Target, NADH-quinone oxidoreductase subunit E from Gammaproteobacteria (possibly a single domain): MTTALQLTGHRDQLFNQVIRQQLDSWISKYPPGQSQSAVIPALHILQDSHDGWLSEGLMRALADYLEIPAISVFEVATFYTMFELKPVGKHKISVCTNISCLLCGSEEIANHLQKRLGIGFGQTTADGKFTLKEVECLGACVGAPMLLLDRQYHEHLTPDKVDALLGEVK

Starting minibinder, 76 residues: GDEGRELIERLLKRGMRPPEVFSFFYAYFPRYLETSDRESPAEFAREFAAAAAEFFGDKNRRIARLFVDHLEALLR

Predicted starting complex, target first:
Amino acid sequence: MTTALQLTGHRDQLFNQVIRQQLDSWISKYPPGQSQSAVIPALHILQDSHDGWLSEGLMRALADYLEIPAISVFEVATFYTMFELKPVGKHKISVCTNISCLLCGSEEIANHLQKRLGIGFGQTTADGKFTLKEVECLGACVGAPMLLLDRQYHEHLTPDKVDALLGEVK
Amino acid sequence: GDEGRELIERLLKRGMRPPEVFSFFYAYFPRYLETSDRESPAEFAREFAAAAAEFFGDKNRRIARLFVDHLEALLR
Repeated sequence: MTTALQLTGHRDQLFNQVIRQQLDSWISKYPPGQSQSAVIPALHILQDSHDGWLSEGLMRALADYLEIPAISVFEVATFYTMFELKPVGKHKISVCTNISCLLCGSEEIANHLQKRLGIGFGQTTADGKFTLKEVECLGACVGAPMLLLDRQYHEHLTPDKVDALLGEVK
Repeated sequence: GDEGRELIERLLKRGMRPPEVFSFFYAYFPRYLETSDRESPAEFAREFAAAAAEFFGDKNRRIARLFVDHLEALLR
């Protein structure tokens, strides 16, 4: 178990001035003593600034910063499926695989991506460029077949459109 | 309105579980705000969270509150 001194030093290396300013901006939206209300946006800030995923050390540092128990941060990070708890590739492609998405044609896109990238869901391409992730339904058939590339929605996809999209990403 | 409740009911009928419902709404809600001329986004978010808490029970209530707090801050 990491000592309190080691956690403090590690936290200082993990939270630069820009990150701290972003965290404080969200915390300031709530009454004093209610910094816990900022856990969700704080996890997003930390995930985005730390290669797209949340290590245990990072989550413990956040708990110290918000002055709440580490379990309170872990509970949120493990509950919501948009938080990545293990290393991911440079770009995340999220495809809905819920039954209603499959009924709207998403199976073809999911199969095409797996074939094109040579990986399954939860895996990262050998060059570290893409991680393919399955997610729950994004709505009925509105915009389907669709995917999230990082945080941008792409709708009404065909295999050709997917190939073009993948070719444009560095 | 009851739009938040209706959305939850549709998601439940499709077999979604609590983590999935909240994660779906969180990922979709900012885009929904950009494409909707909804009169009261905050009221919708509260209706959604209240309905989710009702259907999913007390053990998810604290996490649902954090979700509502975040959505309300986005709307300020």

Helix 2 of the starting binder lay across target residues Phe79 to Met82 and the loop from Glu136 to Gly139. Helix 4 ran from target Phe79 and Tyr80 past Ile40 to Trp26, Lys29 and Tyr30. All complexes were computer models, and all binding outcomes were predicted from them, not measured. Each design was compared with its parent sequence, the best found up to that point.

With Glu20His/Tyr26Trp/His70Leu, the binder was predicted to grip the target about as tightly as the starting sequence, which remained the parent. His20 removed a negative charge beside target Glu136. The other substitutions largely reproduced existing contacts: binder Trp26 still hydrogen-bonded to target His44, and Leu70 occupied the same patch of target Trp26, Ile40 and Pro41.

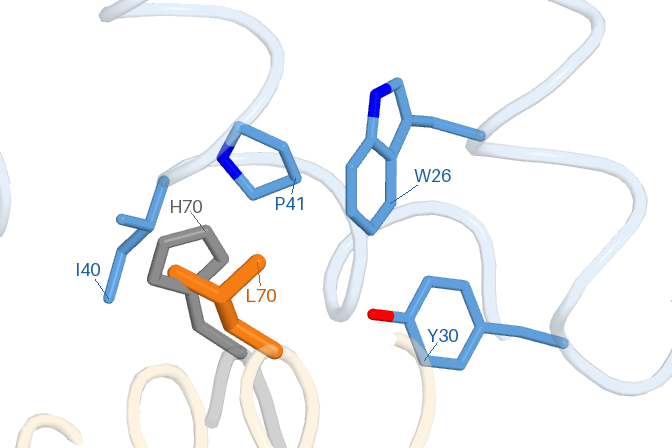
His70Leu near target Trp26, Tyr30, Ile40 and Pro41, with the old side chain gray, the new one orange and target residues blue. Throughout, dashed lines are the polar contacts of just the one model drawn; the discussion ignores those that don't recur across predictions.

Pro19Asn/Pro30Leu/Ile63Tyr/His70Tyr boosted predicted binding and became the parent sequence. On helix 2, Asn19 added a hydrogen bond to the backbone of target Phe79, which proline cannot donate, while Leu30 made no lasting contact. On helix 4, Tyr63 set an aromatic ring against target Phe79 and Tyr80, and Tyr70 extended its patch to target His44. The gain could not be assigned to any one substitution.

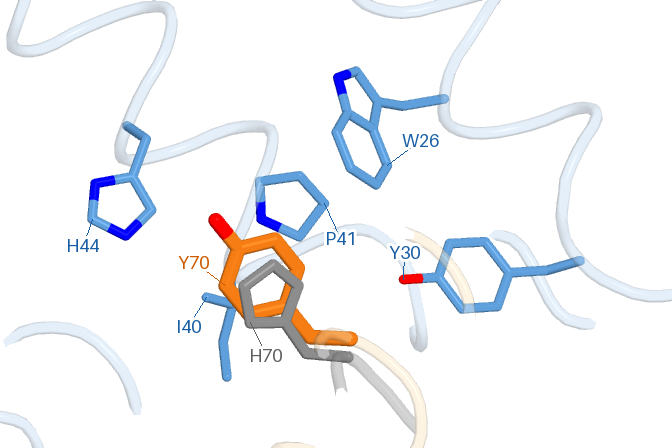
His70Tyr with target Trp26, Tyr30, Ile40, Pro41 and His44.

After Glu34Arg, the predicted affinity was lower, and the parent was kept. Neither side chain at this helix 2 position touched the target consistently. Binder Ser23 lost its packing against target Thr81, but the contacts offered no direct explanation for the effect of the charge reversal.

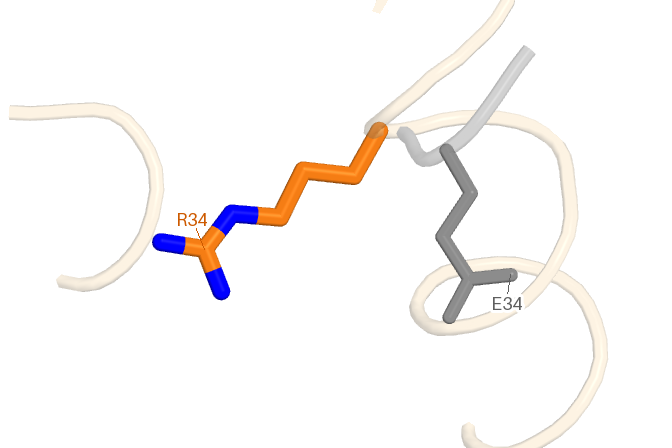
Glu34Arg, with the old binder overlaid on the new pose and no target residue close enough to draw.

When the binder carried Glu20Ile, its computed affinity fell, so the substitution was dropped. Isoleucine packed against target Glu136 in place of a like charge, yet Ser23 again lost packing with target Thr81. As with His20, removing the apparent repulsion brought no evident benefit.

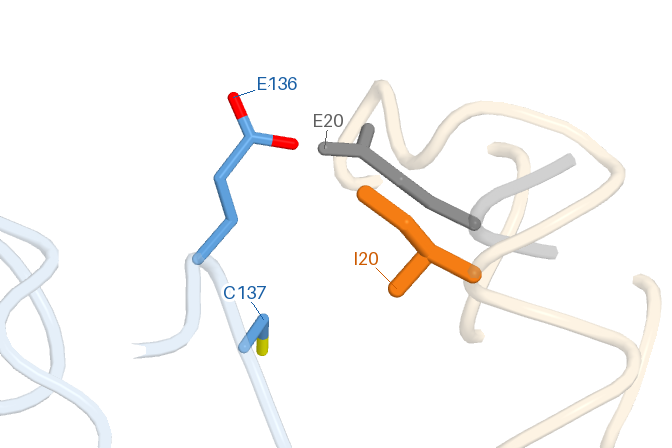
Glu20Ile beside target Glu136 and Cys137.

Predicted binding, given Tyr63Asn/Ala64Ser/Leu66Ala, dropped sharply, and the design was discarded. No reliable bound arrangement emerged, so the new contacts were unknown. In the parent, Tyr63 had covered target Phe79 and Tyr80, and Leu66 had met target Ser37, Val39, Ile40 and Val76, whereas Ala64 lay clear of the interface. Shrinking both contact residues probably stripped too much nonpolar surface from helix 4.

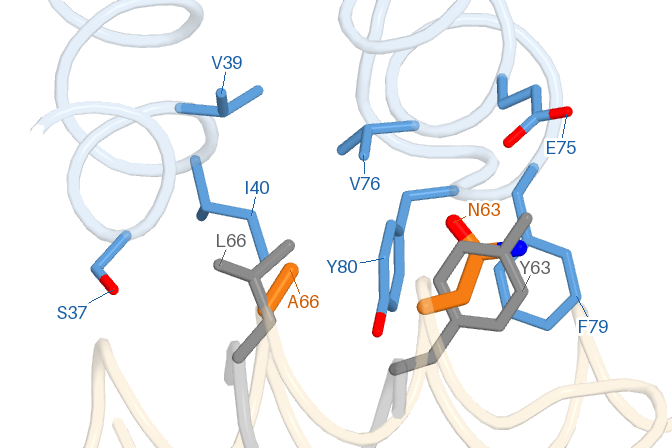
Tyr63Asn and Leu66Ala with target Ser37, Val39, Ile40, Glu75, Val76, Phe79 and Tyr80.

Once Ser23Gln/Tyr63Asp/Leu66Val/Tyr70Phe was introduced, the modeled grip was far looser than that of the parent, which stayed in place. Gln23 kept a hydrogen bond to the side chain of target Thr81 but lost the one to its backbone. Asp63 gave up packing on target Tyr80, Val66 reached only target Ile40, and Phe70 no longer touched target His44. Any of these losses could have contributed.

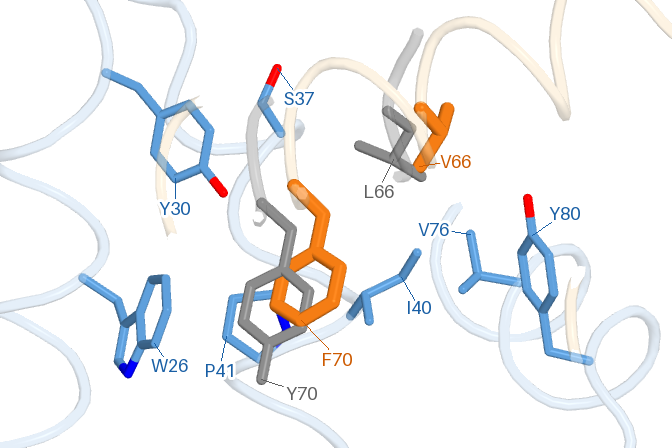
Tyr70Phe and Leu66Val with target Trp26, Tyr30, Ser37, Ile40, Pro41, Val76 and Tyr80.

Phe24Ala/Ala73Gly/Leu74Met did not appreciably alter predicted binding and was not adopted. Ala24 only grazed target Cys137, where phenylalanine had covered it and Leu138. Gly73 lost packing against target Trp26, Lys29 and Tyr30 but kept its backbone hydrogen bond, and Met74 still met target Trp26. The lost packing was either dispensable or offset by new contacts, such as those of binder Arg62 with target Ser72.

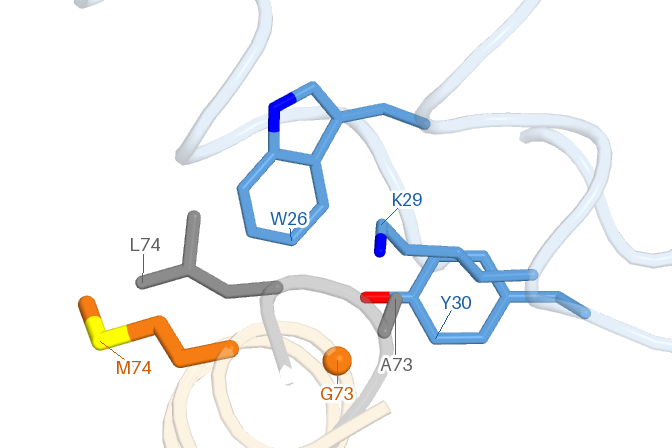
Ala73Gly and Leu74Met near target Trp26, Lys29 and Tyr30.

After Asn19Gln, the predicted affinity was about the same, and Asn19 was retained. The longer amide lost the hydrogen bond to the backbone of target Phe79 but packed against both that residue and target Thr81, suggesting that the bond was replaceable.

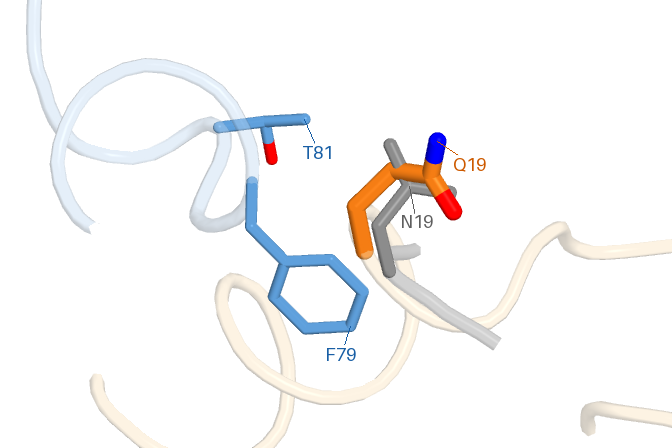
Asn19Gln beside target Phe79 and Thr81.

With Tyr26Glu in the binder, its computed affinity rose, and this design became the parent sequence. Tyrosine on helix 2 had rested against target His44 and Met82, whereas glutamate released Met82 and hydrogen-bonded to His44. Tyrosine and tryptophan had also formed such a bond in earlier models, so the advantage may have come from the carboxylate being a stronger partner for histidine.

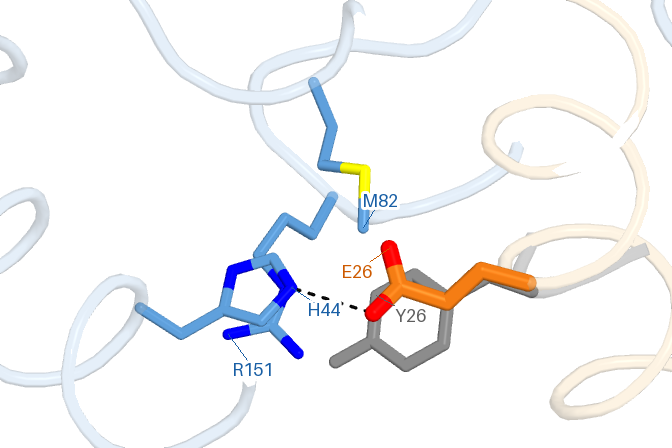
Tyr26Glu with target His44, Met82 and Arg151.

Predicted binding with Ser23Asp/Ala73Leu/Arg76Asp fell steeply, leaving the parent unchanged. Asp23 preserved the hydrogen bonds to target Thr81 and Met82, and Leu73 kept the neighbors of alanine. Asp76, at the binder's C-terminus, lost the hydrogen bond that arginine had made to the backbone of target Lys29. That loss may have mattered, as may placing a charge against the target backbone at binder position 23.

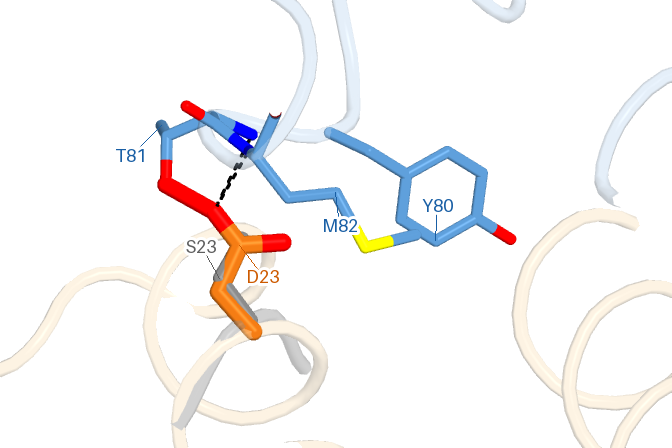
Ser23Asp against target Tyr80, Thr81 and Met82.

Carrying Met16Lys/Ser23Glu/Phe67Met, the binder was expected to hold the target much more loosely than the parent and was set aside. Lys16, in the loop before helix 2, traded packing on target Cys137 for a salt bridge with target Glu136. Glu23 paired with target Lys133 but lost the backbone hydrogen bonds to target Thr81 and Met82, while Met67 stayed on target Tyr80. The new salt bridges, which compete with water, apparently did not repay the lost contacts.

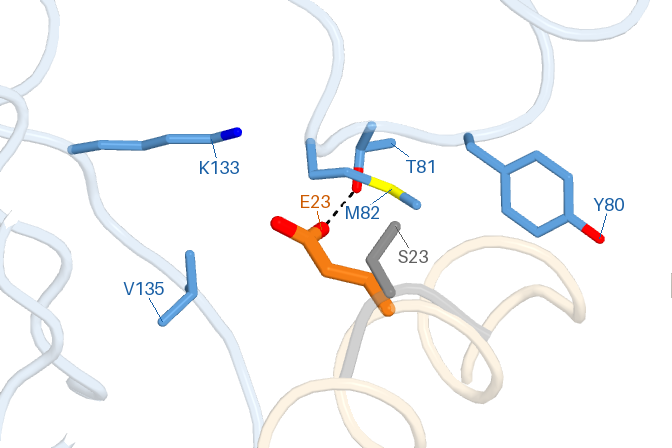
Ser23Glu with target Tyr80, Thr81, Met82, Lys133 and Val135.

Phe67Met alone left predicted binding essentially unchanged, and the parent was kept. Methionine packed against target Tyr80 as phenylalanine had, so this helix 4 position did not seem to need a ring. This pointed to Lys16, Glu23 or both as the source of the preceding loss.

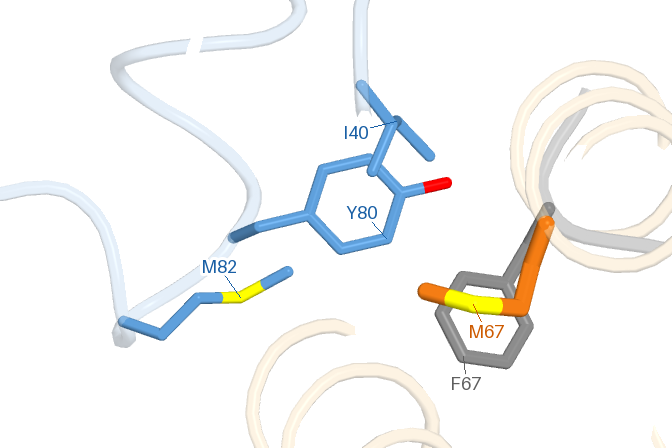
Phe67Met near target Ile40, Tyr80 and Met82.

After Phe67Trp/Ala73Asp/Arg76Tyr, the predicted affinity was much lower, and none of the substitutions was kept. Trp67 remained on target Tyr80. Asp73 gained a hydrogen bond to target Tyr30 but put a charge against a largely aromatic surface, and Tyr76 only brushed target Lys29. As before, a large loss accompanied enlarging Ala73 and removing Arg76 together.

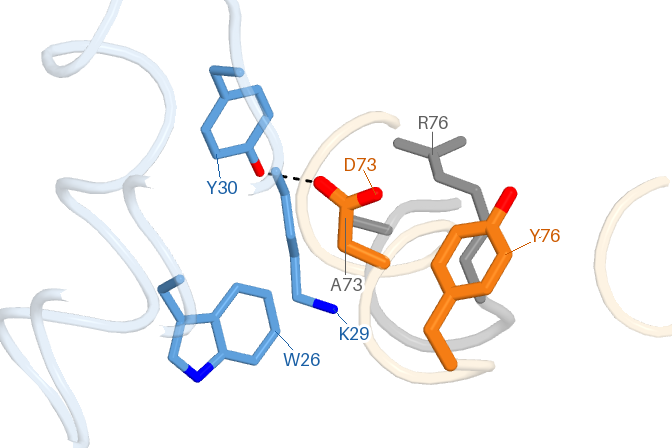
Ala73Asp and Arg76Tyr near target Trp26, Lys29 and Tyr30.

When the binder carried Glu34Arg/Asn60Tyr/Phe67Met, its modeled affinity increased, making it the new parent sequence. Tyr60, in the loop before helix 4, offered target Phe79 a ring in place of a small amide. Arg34 still made no lasting contact, and Met67 stayed on target Tyr80. Since Glu34Arg alone had been unfavorable in an earlier parent and Phe67Met neutral, Tyr60 was the likeliest contributor, although it was never tested alone.

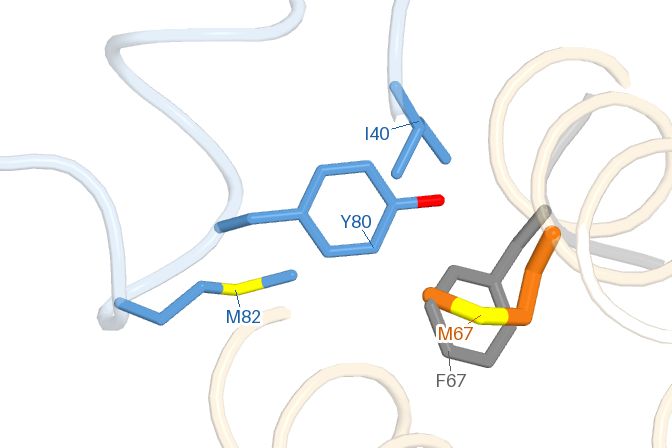
Phe67Met with target Ile40, Tyr80 and Met82.

Predicted binding, given Arg31Glu/Tyr63Arg/Arg76Tyr, declined greatly, and the parent stood. Reversing the charge of Arg31 on helix 2 removed its salt bridge with target Glu155 and most of its contact with target Tyr153. Arg63 packed only on target Phe79, where tyrosine had also covered Glu75, Val76 and Tyr80. Tyr76 again lacked the hydrogen bond to target Lys29, so several parts of the interface were disturbed at once.

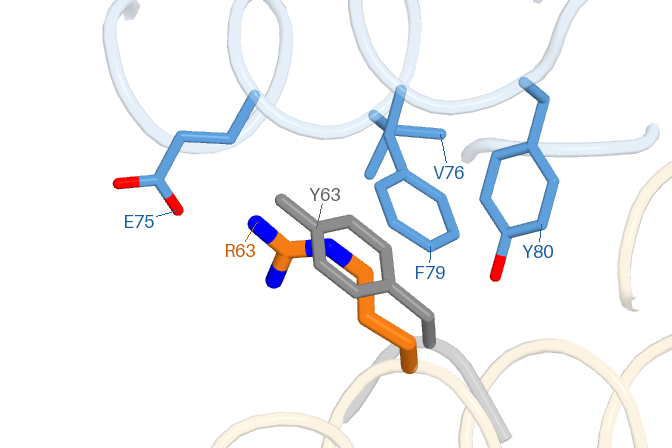
Tyr63Arg with target Glu75, Val76, Phe79 and Tyr80.

Once Asn19Lys/Ala64Ile/Leu66Glu was made, the predicted grip was looser than the parent's, and the design was not pursued. Lys19 lost the hydrogen bond to the backbone of target Phe79, and Ile64 made no stable contact. Glu66 exchanged packing on target Val39 for a hydrogen bond to target Gln36, while binder Tyr63 lost its backbone bond to target Tyr80. A carboxylate probably suited this partly nonpolar stretch less well than leucine.

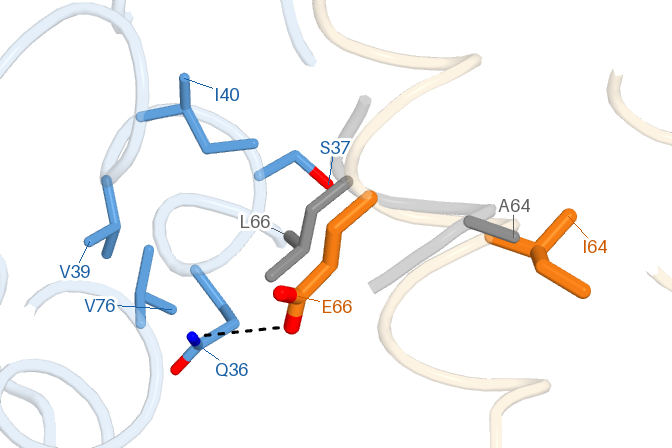
Leu66Glu and Ala64Ile with target Gln36, Ser37, Val39, Ile40 and Val76.

Phe24Leu/Leu66Trp/Tyr70Ser strengthened predicted binding and was carried forward. Trp66 spanned target Gln36, Glu75 and Val76, whereas leucine had touched only Val39. Ser70, one turn along, kept just target Ile40 from the tyrosine's patch and may have made room for the indole. Position 24 shifted from target Cys137 to Leu138, and helix 1 gained contacts: Arg10 hydrogen-bonded to the backbone of target Gly139, and Leu11 and Arg14 packed on target Cys137. The individual contributions were not separated.

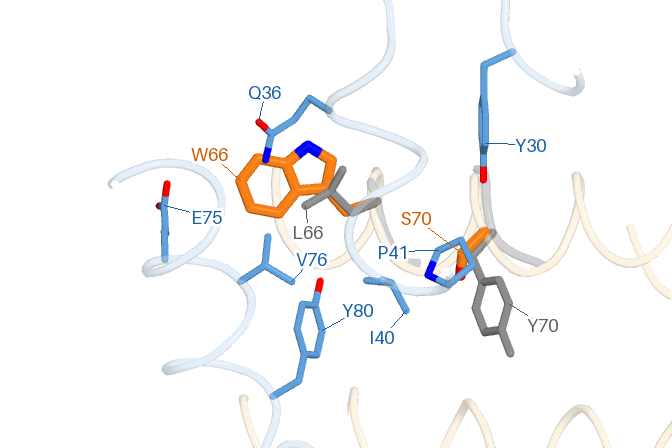
Tyr70Ser and Leu66Trp with target Tyr30, Gln36, Ile40, Pro41, Glu75, Val76 and Tyr80.

This design was the best overall, with a confidently modeled interface and far stronger predicted binding than the start. It carried Pro19Asn/Phe24Leu/Tyr26Glu/Pro30Leu/Glu34Arg/Asn60Tyr/Ile63Tyr/Leu66Trp/Phe67Met/His70Ser.

Final sequence: GDEGRELIERLLKRGMRPNEVFSLFEAYFLRYLRTSDRESPAEFAREFAAAAAEFFGDKYRRYARWMVDSLEALLR

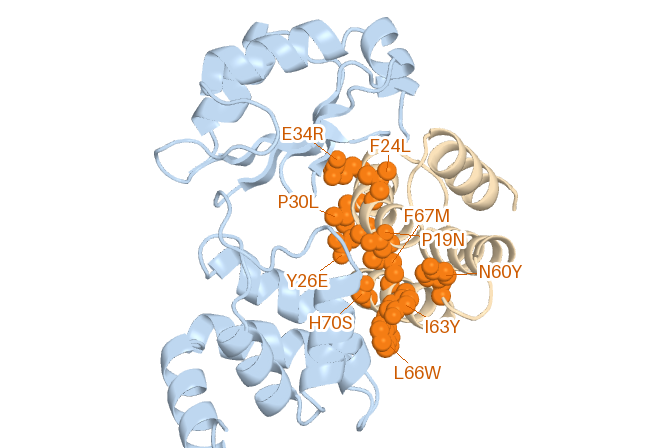
The final complex, with the target pale blue, the binder pale orange and side chains that differ from the start as orange spheres.

Overall, the predictions favored large nonpolar or aromatic side chains over target Val76, Phe79 and Tyr80, supplied by binder Tyr60, Tyr63 and Trp66, with methionine or phenylalanine at 67. Binder position 70 did not need to be large when Trp66 was present. Among polar contacts, the best-supported preference was Glu26 against target His44. The favored designs also kept the small Ser23 against target Thr81, Arg31 paired with target Glu155, and Ala73 and Arg76 beside target Lys29.

The predictions disfavored small or charged residues at binder positions 63 and 66, larger residues at 23 and 73, and removal of Arg76, although all of this evidence came from combined substitutions. Adding a salt bridge or removing a like charge did not by itself ensure better predicted binding.